The target is the large ribosomal subunit protein uL14 from Fusobacterium nucleatum subsp. nucleatum: MVQQQTILNVADNSGAKKLMVIRVLGGSRKRFGKIGDIVVASVKEAIPGGNVKKGDIVKAVIVRTRKETRRDDGSYIKFDDNAGVVINNNNEPRATRIFGPVARELRARNFMKILSLAIEVI

The starting design is a 66-residue minibinder: DALFEAIAFDALRRAARLSRRLARRRDDPDYRDQRQTVYIIIPRGDRPEPLRIRIERGRVEARFEQ

In silico complex, binder last:
């Protein structure tokens, strides 16, 4: 379950490597984030010399979770990590590459560019 | 069950594609340590054991088990 203090792997080439969730956006009492939710996070690891630095505050969208995501057809999916993609204030990825698979649930949240850049939508 | 078969076929097709694409990036520095494992679980209407698909770099396993 993604929540405050959860560490996300960064699934893009923005320069950030690890994020720590400060807050899950979407309501004053929202504690848990699901695939497609946006978080405010601090950068805990970053590549040297990148555009994003350790300590920066960024927005990210959750693209993979270890917790299962249930689908309307009764199936469910889960990943071996919690991962996010760094986004700007227009909810578009700041990076040019997305690493690893992303969940199809992003389509309902209109993250179409992330879906187009990912290695596979699953 | 025709619905199960359609869902399973799509899932297995995407699983195979993901597995192959991850394998092709074995030497990519951005994917060097990307050990992505994905699980898809698909219930089988009238049967107790779901189809369980495990997807890894270069490998897809599918079993009917709890």
């Amino acid at each position: 379950m993604v929540q405050q203090q959860t560490i996300l792997n960064v699934a893009d080439n923005s320069g950030a490597k690890k994020l720590m969730v400060i807050r899950v956006l979407g309501g004053s009492r929202k504690r848990f984030g699901k695939i497609g939710d946006i978080v405010v996070a601090s950068v805990k690891e970053a590549i040297p010399g990148g555009n994003v630095k350790k300590g920066d505050i960024v927005k990210a969208v959750i693209v993979r979770t270890r917790k299962e995501t249930r689908r309307d057809d009764g199936s469910y999916i889960k990943f071996d990590d919690n991962a996010g993609v760094v986004i700007n204030n227009n909810n578009e990825p700041r990076a040019t590459r997305i690493f690893g698979p992303v969940a199809r649930e992003l389509r309902a949240r209109n993250f179409m560019k992330i879906l187009s850049l990912a290695i596979e939508v699953i | 069950d025709a619905l199960f078969e359609a869902i399973a076929f799509d899932a297995l097709r995407r699983a195979a594609r993901l597995s192959r694409r991850l394998a092709r990036r074995r030497d990519d520095p951005d994917y060097r340590d990307q050990r992505q494992t994905v699980y898809i679980i698909i219930p089988r209407g009238d049967r107790p054991e779901p189809l369980r698909i495990r997807i890894e770099r270069g490998r897809v396993e599918a079993r009917f088990e709890q």

The site has two main parts. The binder's first strand pairs, backbone to backbone, with target Tyr76, Lys78 and Asp80. Its two helices cover a neighboring patch, where target Phe99, Pro101 and Ile119 offer nonpolar surface beside the charged Arg97 and Glu120.

No binder here has been made or tested; all structures and binding effects are predictions. Each candidate is built on the incumbent, the best design so far, and its substitutions carry forward only if it replaces that incumbent. Substituted residues always belong to the binder.

## Candidate 1

The substitutions are Ala8 to Ile, Pro29 to Arg, Gln34 to Leu and Gln36 to Glu. Of the old residues, only Gln36 has a steady partner, target Pro101. Introducing all four leaves predicted affinity about the same. Leu34 lies against target Phe99 and Gly100. Glu36 forms a salt bridge with target Arg64, but repulsion from target Asp80 and Asp81 may offset it.

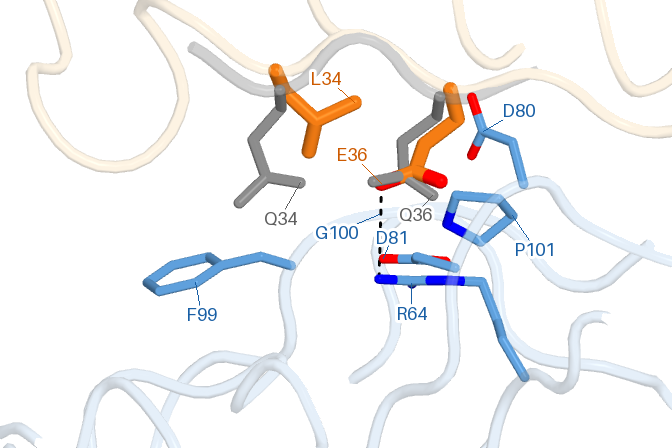
Gln36 to Glu and Gln34 to Leu (old side chains gray, new orange) beside target Arg64, Asp80, Asp81 and Phe99 (blue). Each close-up shows one of several predicted models, with close polar atoms joined by dashes; the discussion ignores those that don't recur across predictions.

## Candidate 2

Leu18 to Met changes a first-helix residue resting on target Pro101 and Glu120, while Asp30 to Glu lengthens a second-helix acid at target Arg97 and Phe99. With both included, the binder is expected to track the incumbent closely. Met18 also reaches target Ile122, and Glu30 keeps the salt bridge. Salt bridges lost by binder Asp10 and Arg17 may cancel any gain.

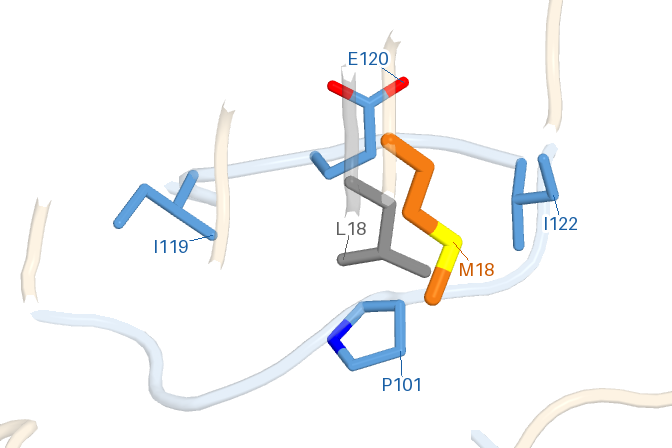
Leu18 to Met beside target Pro101, Ile119, Glu120 and Ile122.

## Candidate 3

Leu18 to Met, at target Pro101 and Glu120, now comes with Asp33 to Arg, at a second-helix position with no steady partner. Against the incumbent, the pair is predicted to give a better binder, and both carry forward. Met18 again reaches target Ile122, while Arg33 touches target Phe99 and hydrogen-bonds to the backbone of target Val10 and Asp12. Candidate 2 suggests that the arginine matters, though it is not isolated.

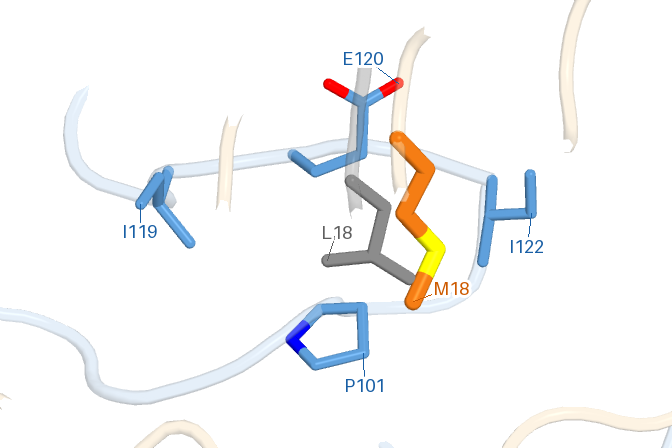
Leu18 to Met among target Pro101, Ile119, Glu120 and Ile122.

## Candidate 4

This candidate combines Ile7 to His, Gln36 to Phe, Thr37 to His and Arg52 to Trp. Ile7 meets target Asp73, Gln36 target Arg64 and Pro101, and Thr37 target Asp80; Arg52 lies near target Lys78. If these substitutions are made, binding is predicted to be severely compromised. His7 gains hydrogen bonds and His37 preserves the strand pairing, but binder Met18 and Arg25 lose their packing against target Pro101 and Ile119. The helix may sit less well, although the contacts hardly explain so large a drop.

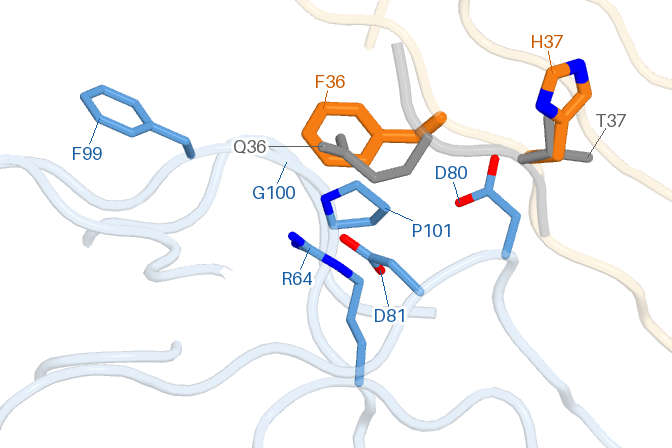
Gln36 to Phe and Thr37 to His near target Arg64, Asp80 and Pro101.

## Candidate 5

The substitutions are Asp30 to Glu, Gln34 to Leu, Glu56 to Arg and Glu61 to Asp. Asp30 engages target Arg97 and Phe99, loop residue Gln34 only grazes that patch, and the others lack steady contacts. The variant shows improved binding in the model and becomes the incumbent. Glu30 keeps the same partners, Leu34 settles on target Gly100, and Arg56 and Asp61 stay unengaged. Leucine plausibly covers the surface that a glycine leaves open, but the credit belongs to the set.

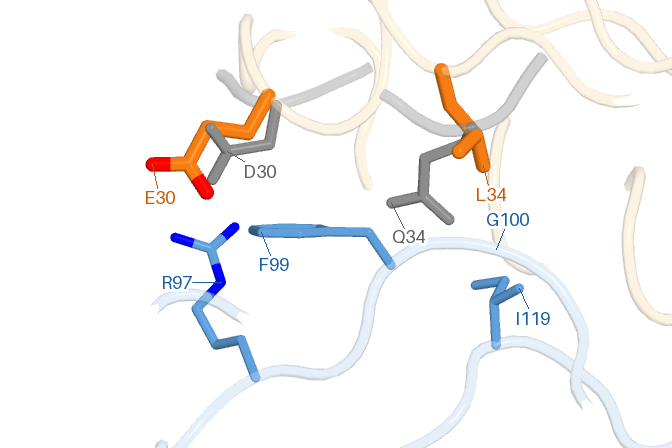
Gln34 to Leu and Asp30 to Glu beside target Arg97, Phe99 and Gly100.

## Candidate 6

Arg25 to Leu and Ile40 to Arg accompany two reversions, Glu30 to Asp and Leu34 to Gln. Arg25 rests on target Ile119, and strand residue Ile40 on target Ile77 and Ile122. The change hurts predicted binding. Arg40 leaves those isoleucines and pairs with target Asp80, while Leu25 and Gln34 make only glancing contact. A charge probably suits this nonpolar spot poorly, and binder Gln36 also loses hydrogen bonds.

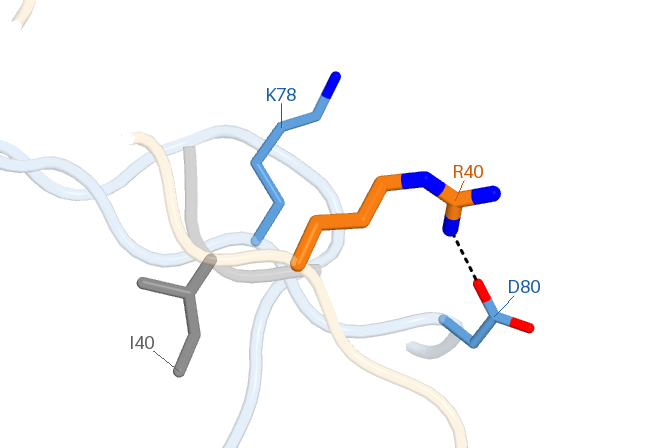
Ile40 to Arg near target Lys78 and Asp80, with the previous binder overlaid on the new pose.

## Candidate 7

Arg17 to Val replaces a helix residue salt-bridged to target Glu120, and Thr37 to Arg a strand residue bonded to target Asp80. Introducing them sharply decreases predicted affinity. Arg37 gains a salt bridge with that aspartate, but Val17 has no steady partner, and binder Ile7 and Asp10 also lose contacts. A loosened first helix is one possible cause.

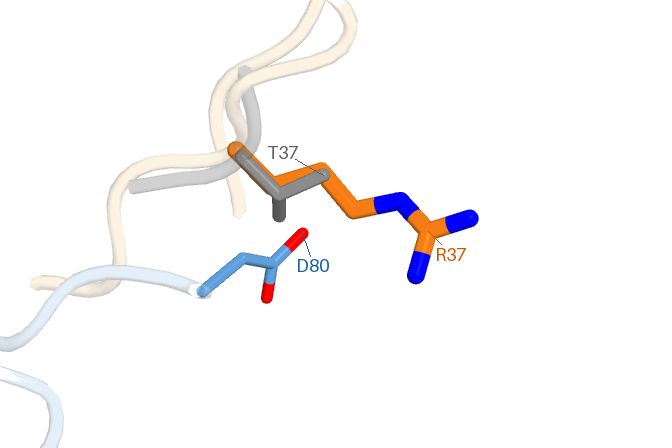
Thr37 to Arg beside target Asp80.

## Candidate 8

Leu34 to Tyr and Ile55 to Phe put rings in place of residues touching target Gly100 and Pro101, respectively. As long as both are included, the binder is expected to underperform the incumbent. Tyr34 adds contact with target Phe99, whereas Phe55 loses the proline. The larger rings may fit awkwardly, but neither is tried alone.

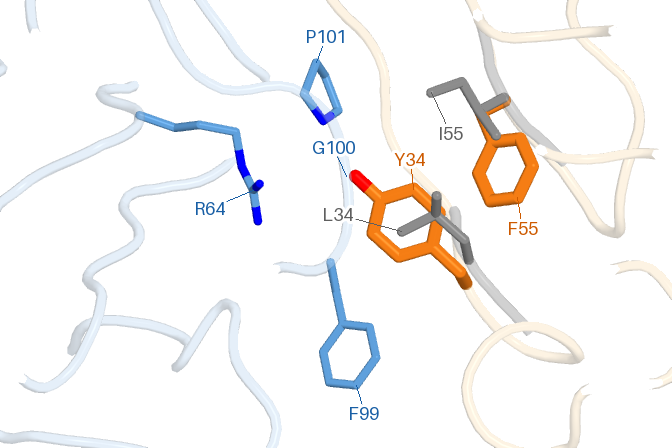
Leu34 to Tyr and Ile55 to Phe near target Phe99, Gly100 and Pro101.

## Candidate 9

Ile40 to Val shortens the side chain at target Ile77 and Ile122, and Pro48 to Phe alters an unengaged position in the second strand. Against the incumbent, this is predicted to be a slightly better binder, and both substitutions carry forward. Val40 only brushes the target, while Phe48 lies against target Tyr76. The aromatic contact may help, though the small gain cannot be assigned to either residue.

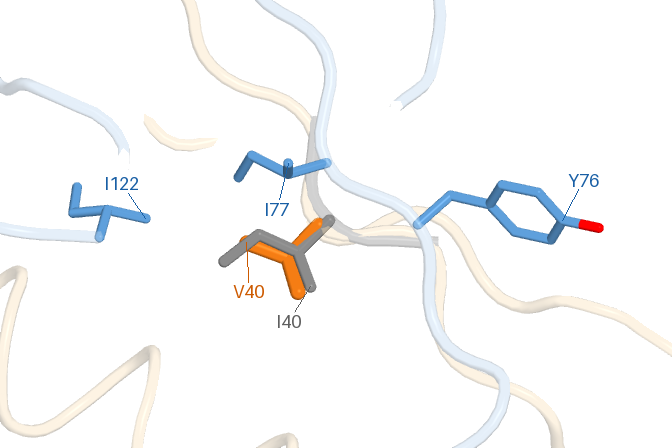
Ile40 to Val beside target Tyr76, Ile77 and Ile122.

## Candidate 10

Tyr39 to Pro and Val40 to Asp both fall in the first strand, where Tyr39 pairs with target Lys78 and Val40 sits near target Ile77. If they are made, predicted binding is badly compromised. The model cannot place the binder reliably, so new contacts are unknown. Proline lacks the backbone NH used in strand pairing, and aspartate brings charge to nonpolar surroundings; either could be responsible.

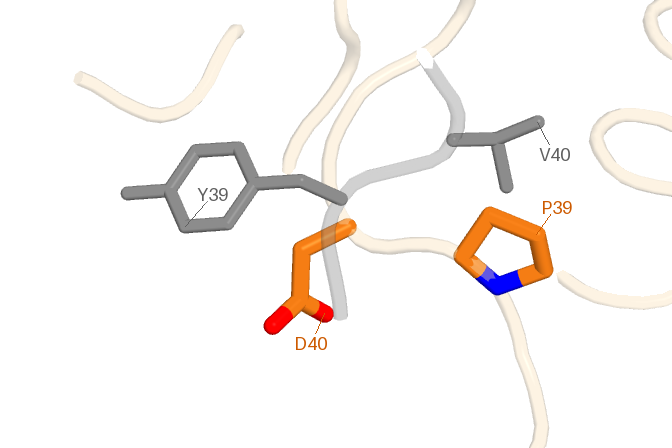
Tyr39 to Pro and Val40 to Asp, with the previous binder overlaid on the new pose.

## Candidate 11

Tyr31 to Gln replaces a second-helix ring lying on target Arg97 and Phe99, and Thr37 to Tyr enlarges the residue at target Asp80. This variant shows reduced binding in the model. Gln31 hydrogen-bonds to the backbone of target Ile98 and Gly100, and Tyr37 maintains the strand pairing. The new polar bonds may not repay the loss of the ring at position 31.

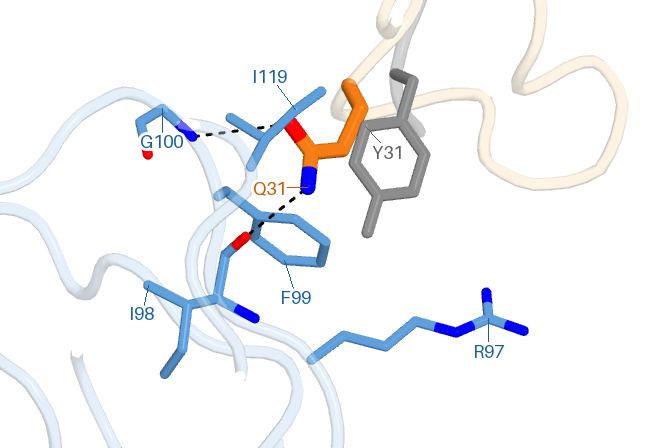
Tyr31 to Gln among target Arg97, Ile98, Phe99 and Gly100.

## Candidate 12

Glu30 to Asp and Phe48 to Pro revert residues touching target Phe99 and Tyr76, respectively. The change is roughly neutral for predicted binding. Asp30 makes a salt bridge with target Arg97 that Glu30 lacks in this incumbent, and Pro48 gives up the tyrosine. The effects may cancel, or both may be small.

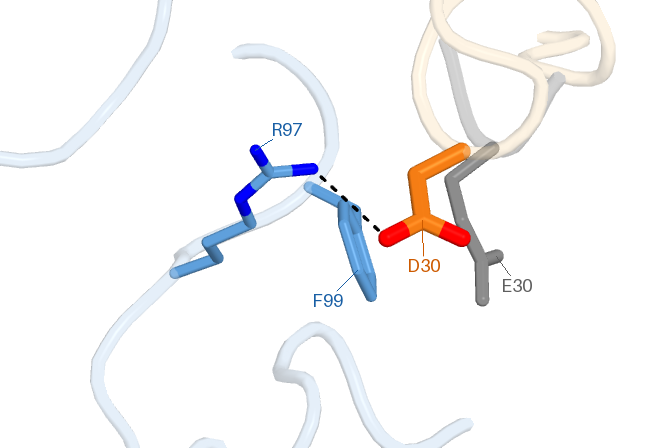
Glu30 to Asp beside target Arg97 and Phe99.

## Candidate 13

The substitutions are Arg24 to Glu, Arg25 to Phe, Leu34 to Phe and Gln36 to Glu. Arg24 is unengaged, Arg25 touches target Ile119, Leu34 touches target Gly100, and Gln36 hydrogen-bonds to target Arg64, Asp80 and Asp81. Introducing the set leaves computed affinity essentially unchanged. Phe25 retains its partner and Phe34 packs more broadly, so position 34 can accept a ring. Glu36 again appears to trade attraction to the target's arginine against repulsion from its aspartates.

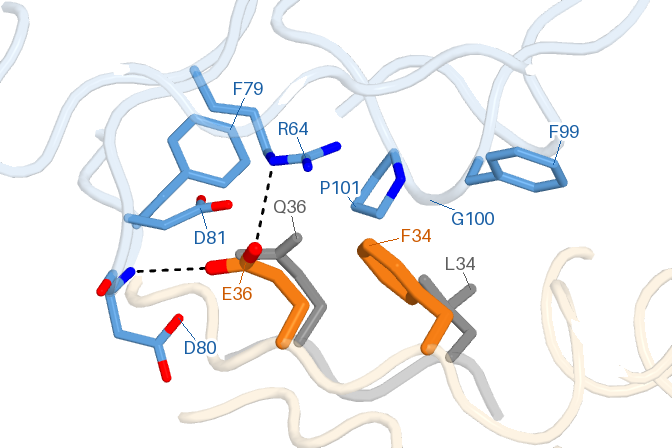
Gln36 to Glu and Leu34 to Phe near target Arg64, Asp80, Asp81 and Phe99.

## Candidate 14

This candidate carries Met18 to Leu, Ala23 to Arg, Thr37 to Ser and Phe48 to Arg. Met18 touches target Pro101, Ile119 and Glu120, Thr37 target Asp80, and Phe48 target Tyr76; Ala23 is unengaged. With all four, the binder is expected to stay level with the incumbent. Leu18 loses the proline, but Ser37 keeps the backbone bonds. Arg48 still covers the tyrosine and adds a salt bridge with target Glu68, perhaps compensating.

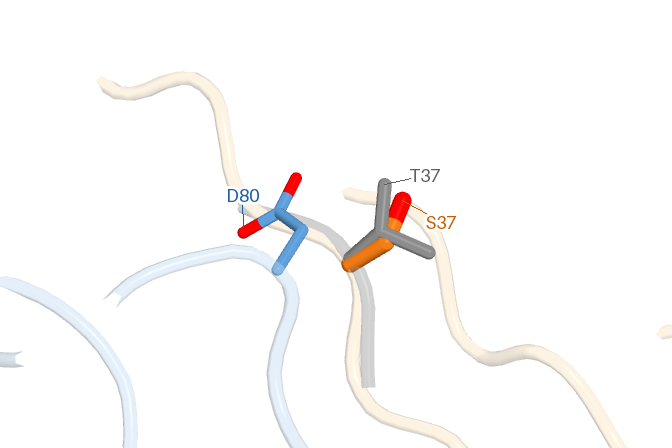
Thr37 to Ser beside target Asp80.

## Candidate 15

Arg17 to Lys and Thr37 to Tyr revisit the partners of target Glu120 and Asp80. Against the incumbent, they are predicted to leave binding much the same. Lys17 preserves the salt bridge and Tyr37 the strand pairing. Read with candidate 7, this suggests that positive charge matters at position 17. It also makes Gln31 the likelier cause of the loss in candidate 11.

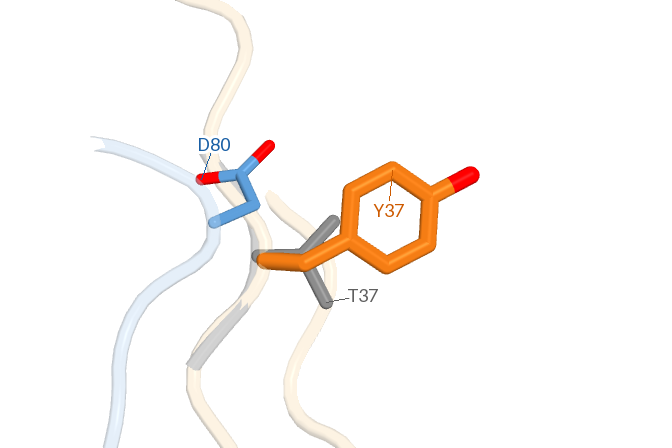
Thr37 to Tyr beside target Asp80.

## Candidate 16

The substitutions are Arg21 to Lys, Thr37 to Tyr, Ile41 to Tyr and Ile55 to Val. Arg21 engages target Ile119 and Glu120, Thr37 and Ile41 pair with target Asp80 and Tyr76, and Ile55 touches target Pro101. If all are made, predicted binding is largely untouched. Lys21 loses its salt bridge and Val55 its contact, but the hydrogen bonds to the target backbone persist, which may be enough. Losing the contact at position 55 therefore seems insufficient to explain candidate 8.

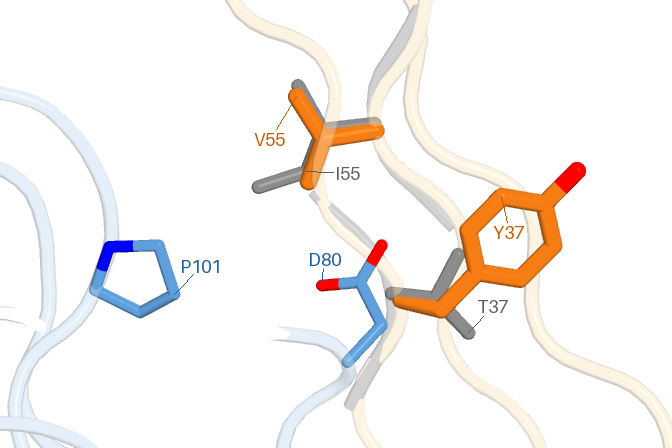
Thr37 to Tyr and Ile55 to Val near target Asp80 and Pro101.

## Candidate 17

Met18 to Leu and Glu30 to Asp restore starting residues at positions touching target Pro101 and Phe99. The variant shows about the same modelled binding. Leu18 loses the proline, while Asp30 regains the salt bridge with target Arg97, apparently an even exchange.

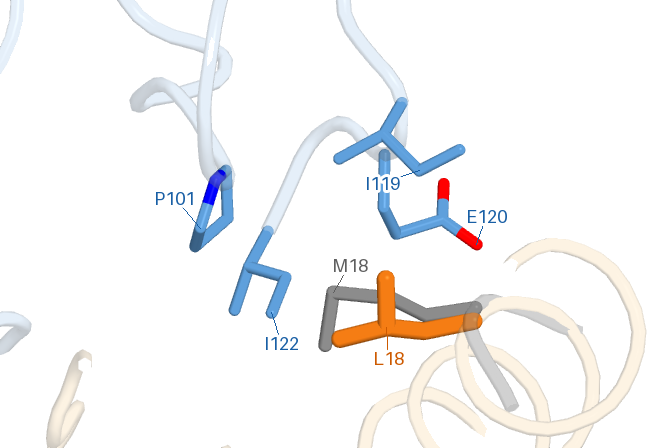
Met18 to Leu among target Pro101, Ile119, Glu120 and Ile122.

## Candidate 18

This candidate combines Ile7 to Arg, Met18 to Asn, Arg21 to Trp and Ile42 to Gln. Ile7 rests on target Asp73 and Ser75, Ile42 grazes that serine, and Met18 and Arg21 meet target Ile119 and Glu120. The change greatly hurts predicted binding, and no reliable pose emerges. Making three nonpolar residues polar while removing the arginine may unseat the helix, though the individual effects are unknown.

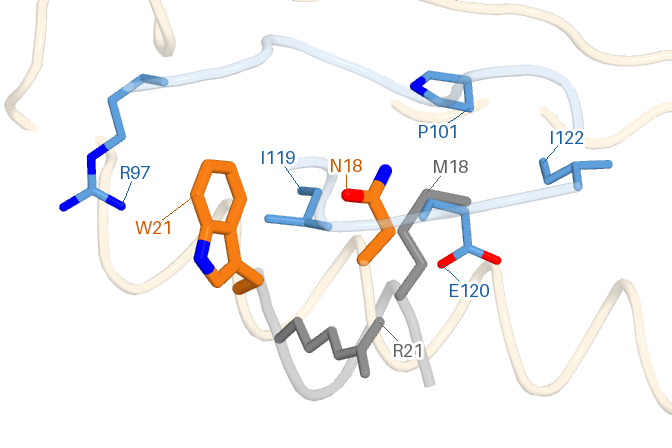
Met18 to Asn and Arg21 to Trp with target Pro101, Ile119 and Glu120.

## Candidate 19

The substitutions are Arg14 to Ser, Asp27 to Gly, Tyr39 to Thr and Glu65 to Val. Arg14 bonds to target Glu120 and Val121, Tyr39 pairs with target Lys78, and the two loop acids are unengaged. Introducing them leaves predicted affinity about unchanged. Ser14 hydrogen-bonds to target Glu120 and touches target Ile122, and Thr39 keeps the strand pairing. Position 39 probably contributes mainly through its backbone.

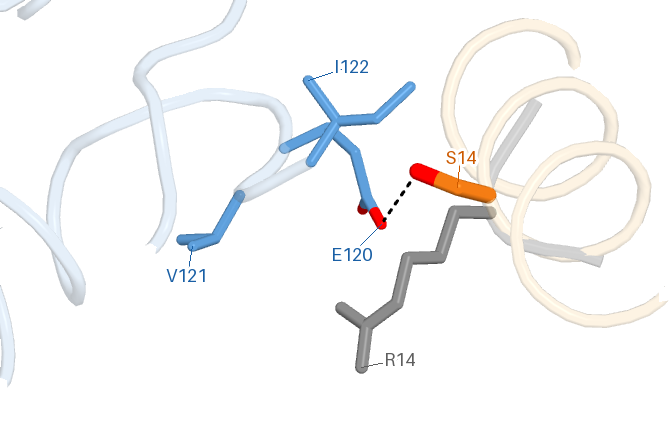
Arg14 to Ser beside target Glu120, Val121 and Ile122.

## The resulting design

The best design overall is candidate 9: DALFEAIAFDALRRAARMSRRLARRRDDPEYRRLRQTVYVIIPRGDRFEPLRIRIRRGRVDARFEQ

It carries Leu18 to Met, Asp30 to Glu, Asp33 to Arg, Gln34 to Leu, Ile40 to Val, Pro48 to Phe, Glu56 to Arg and Glu61 to Asp. Its interface is modelled with confidence, and it is predicted to bind far better than the starting design.

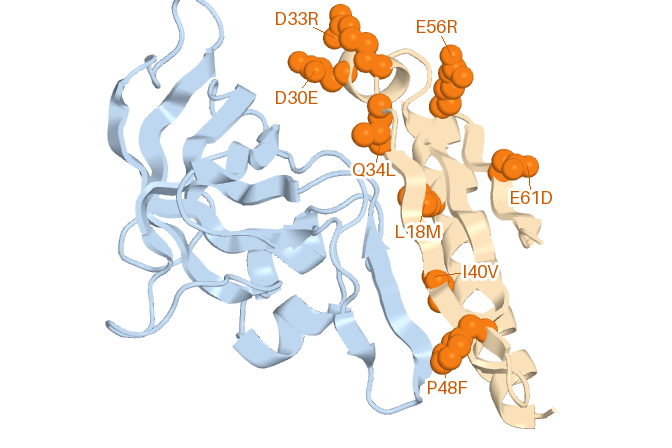
The final complex, with the target pale blue, the binder pale orange and side chains that differ from the start as orange spheres.

The predictions favor a binder whose positions 37, 39 and 41 pair with the backbone of target Asp80, Lys78 and Tyr76. Side chains there have some freedom: Thr, Ser or Tyr at 37, Tyr or Thr at 39, and Ile or Tyr at 41. Between them, compact nonpolar residues at 38 and 40 suit the surface around target Ile77.

On the helical side, they favor Arg or Lys at 17 and 21, near target Ile119 and Glu120, with Met or Leu at 18. Around target Phe99 and Gly100, the preferred designs have an acid at 30, Tyr at 31, Arg at 33 and Leu or Phe at 34.

The features to avoid, each inferred from combined substitutions, are proline at 39, charge at 40, Arg or His at 37, Tyr34 together with Phe55, loss of the charge at 17 or the ring at 31, and polar replacements for the nonpolar residues at 7 and 18.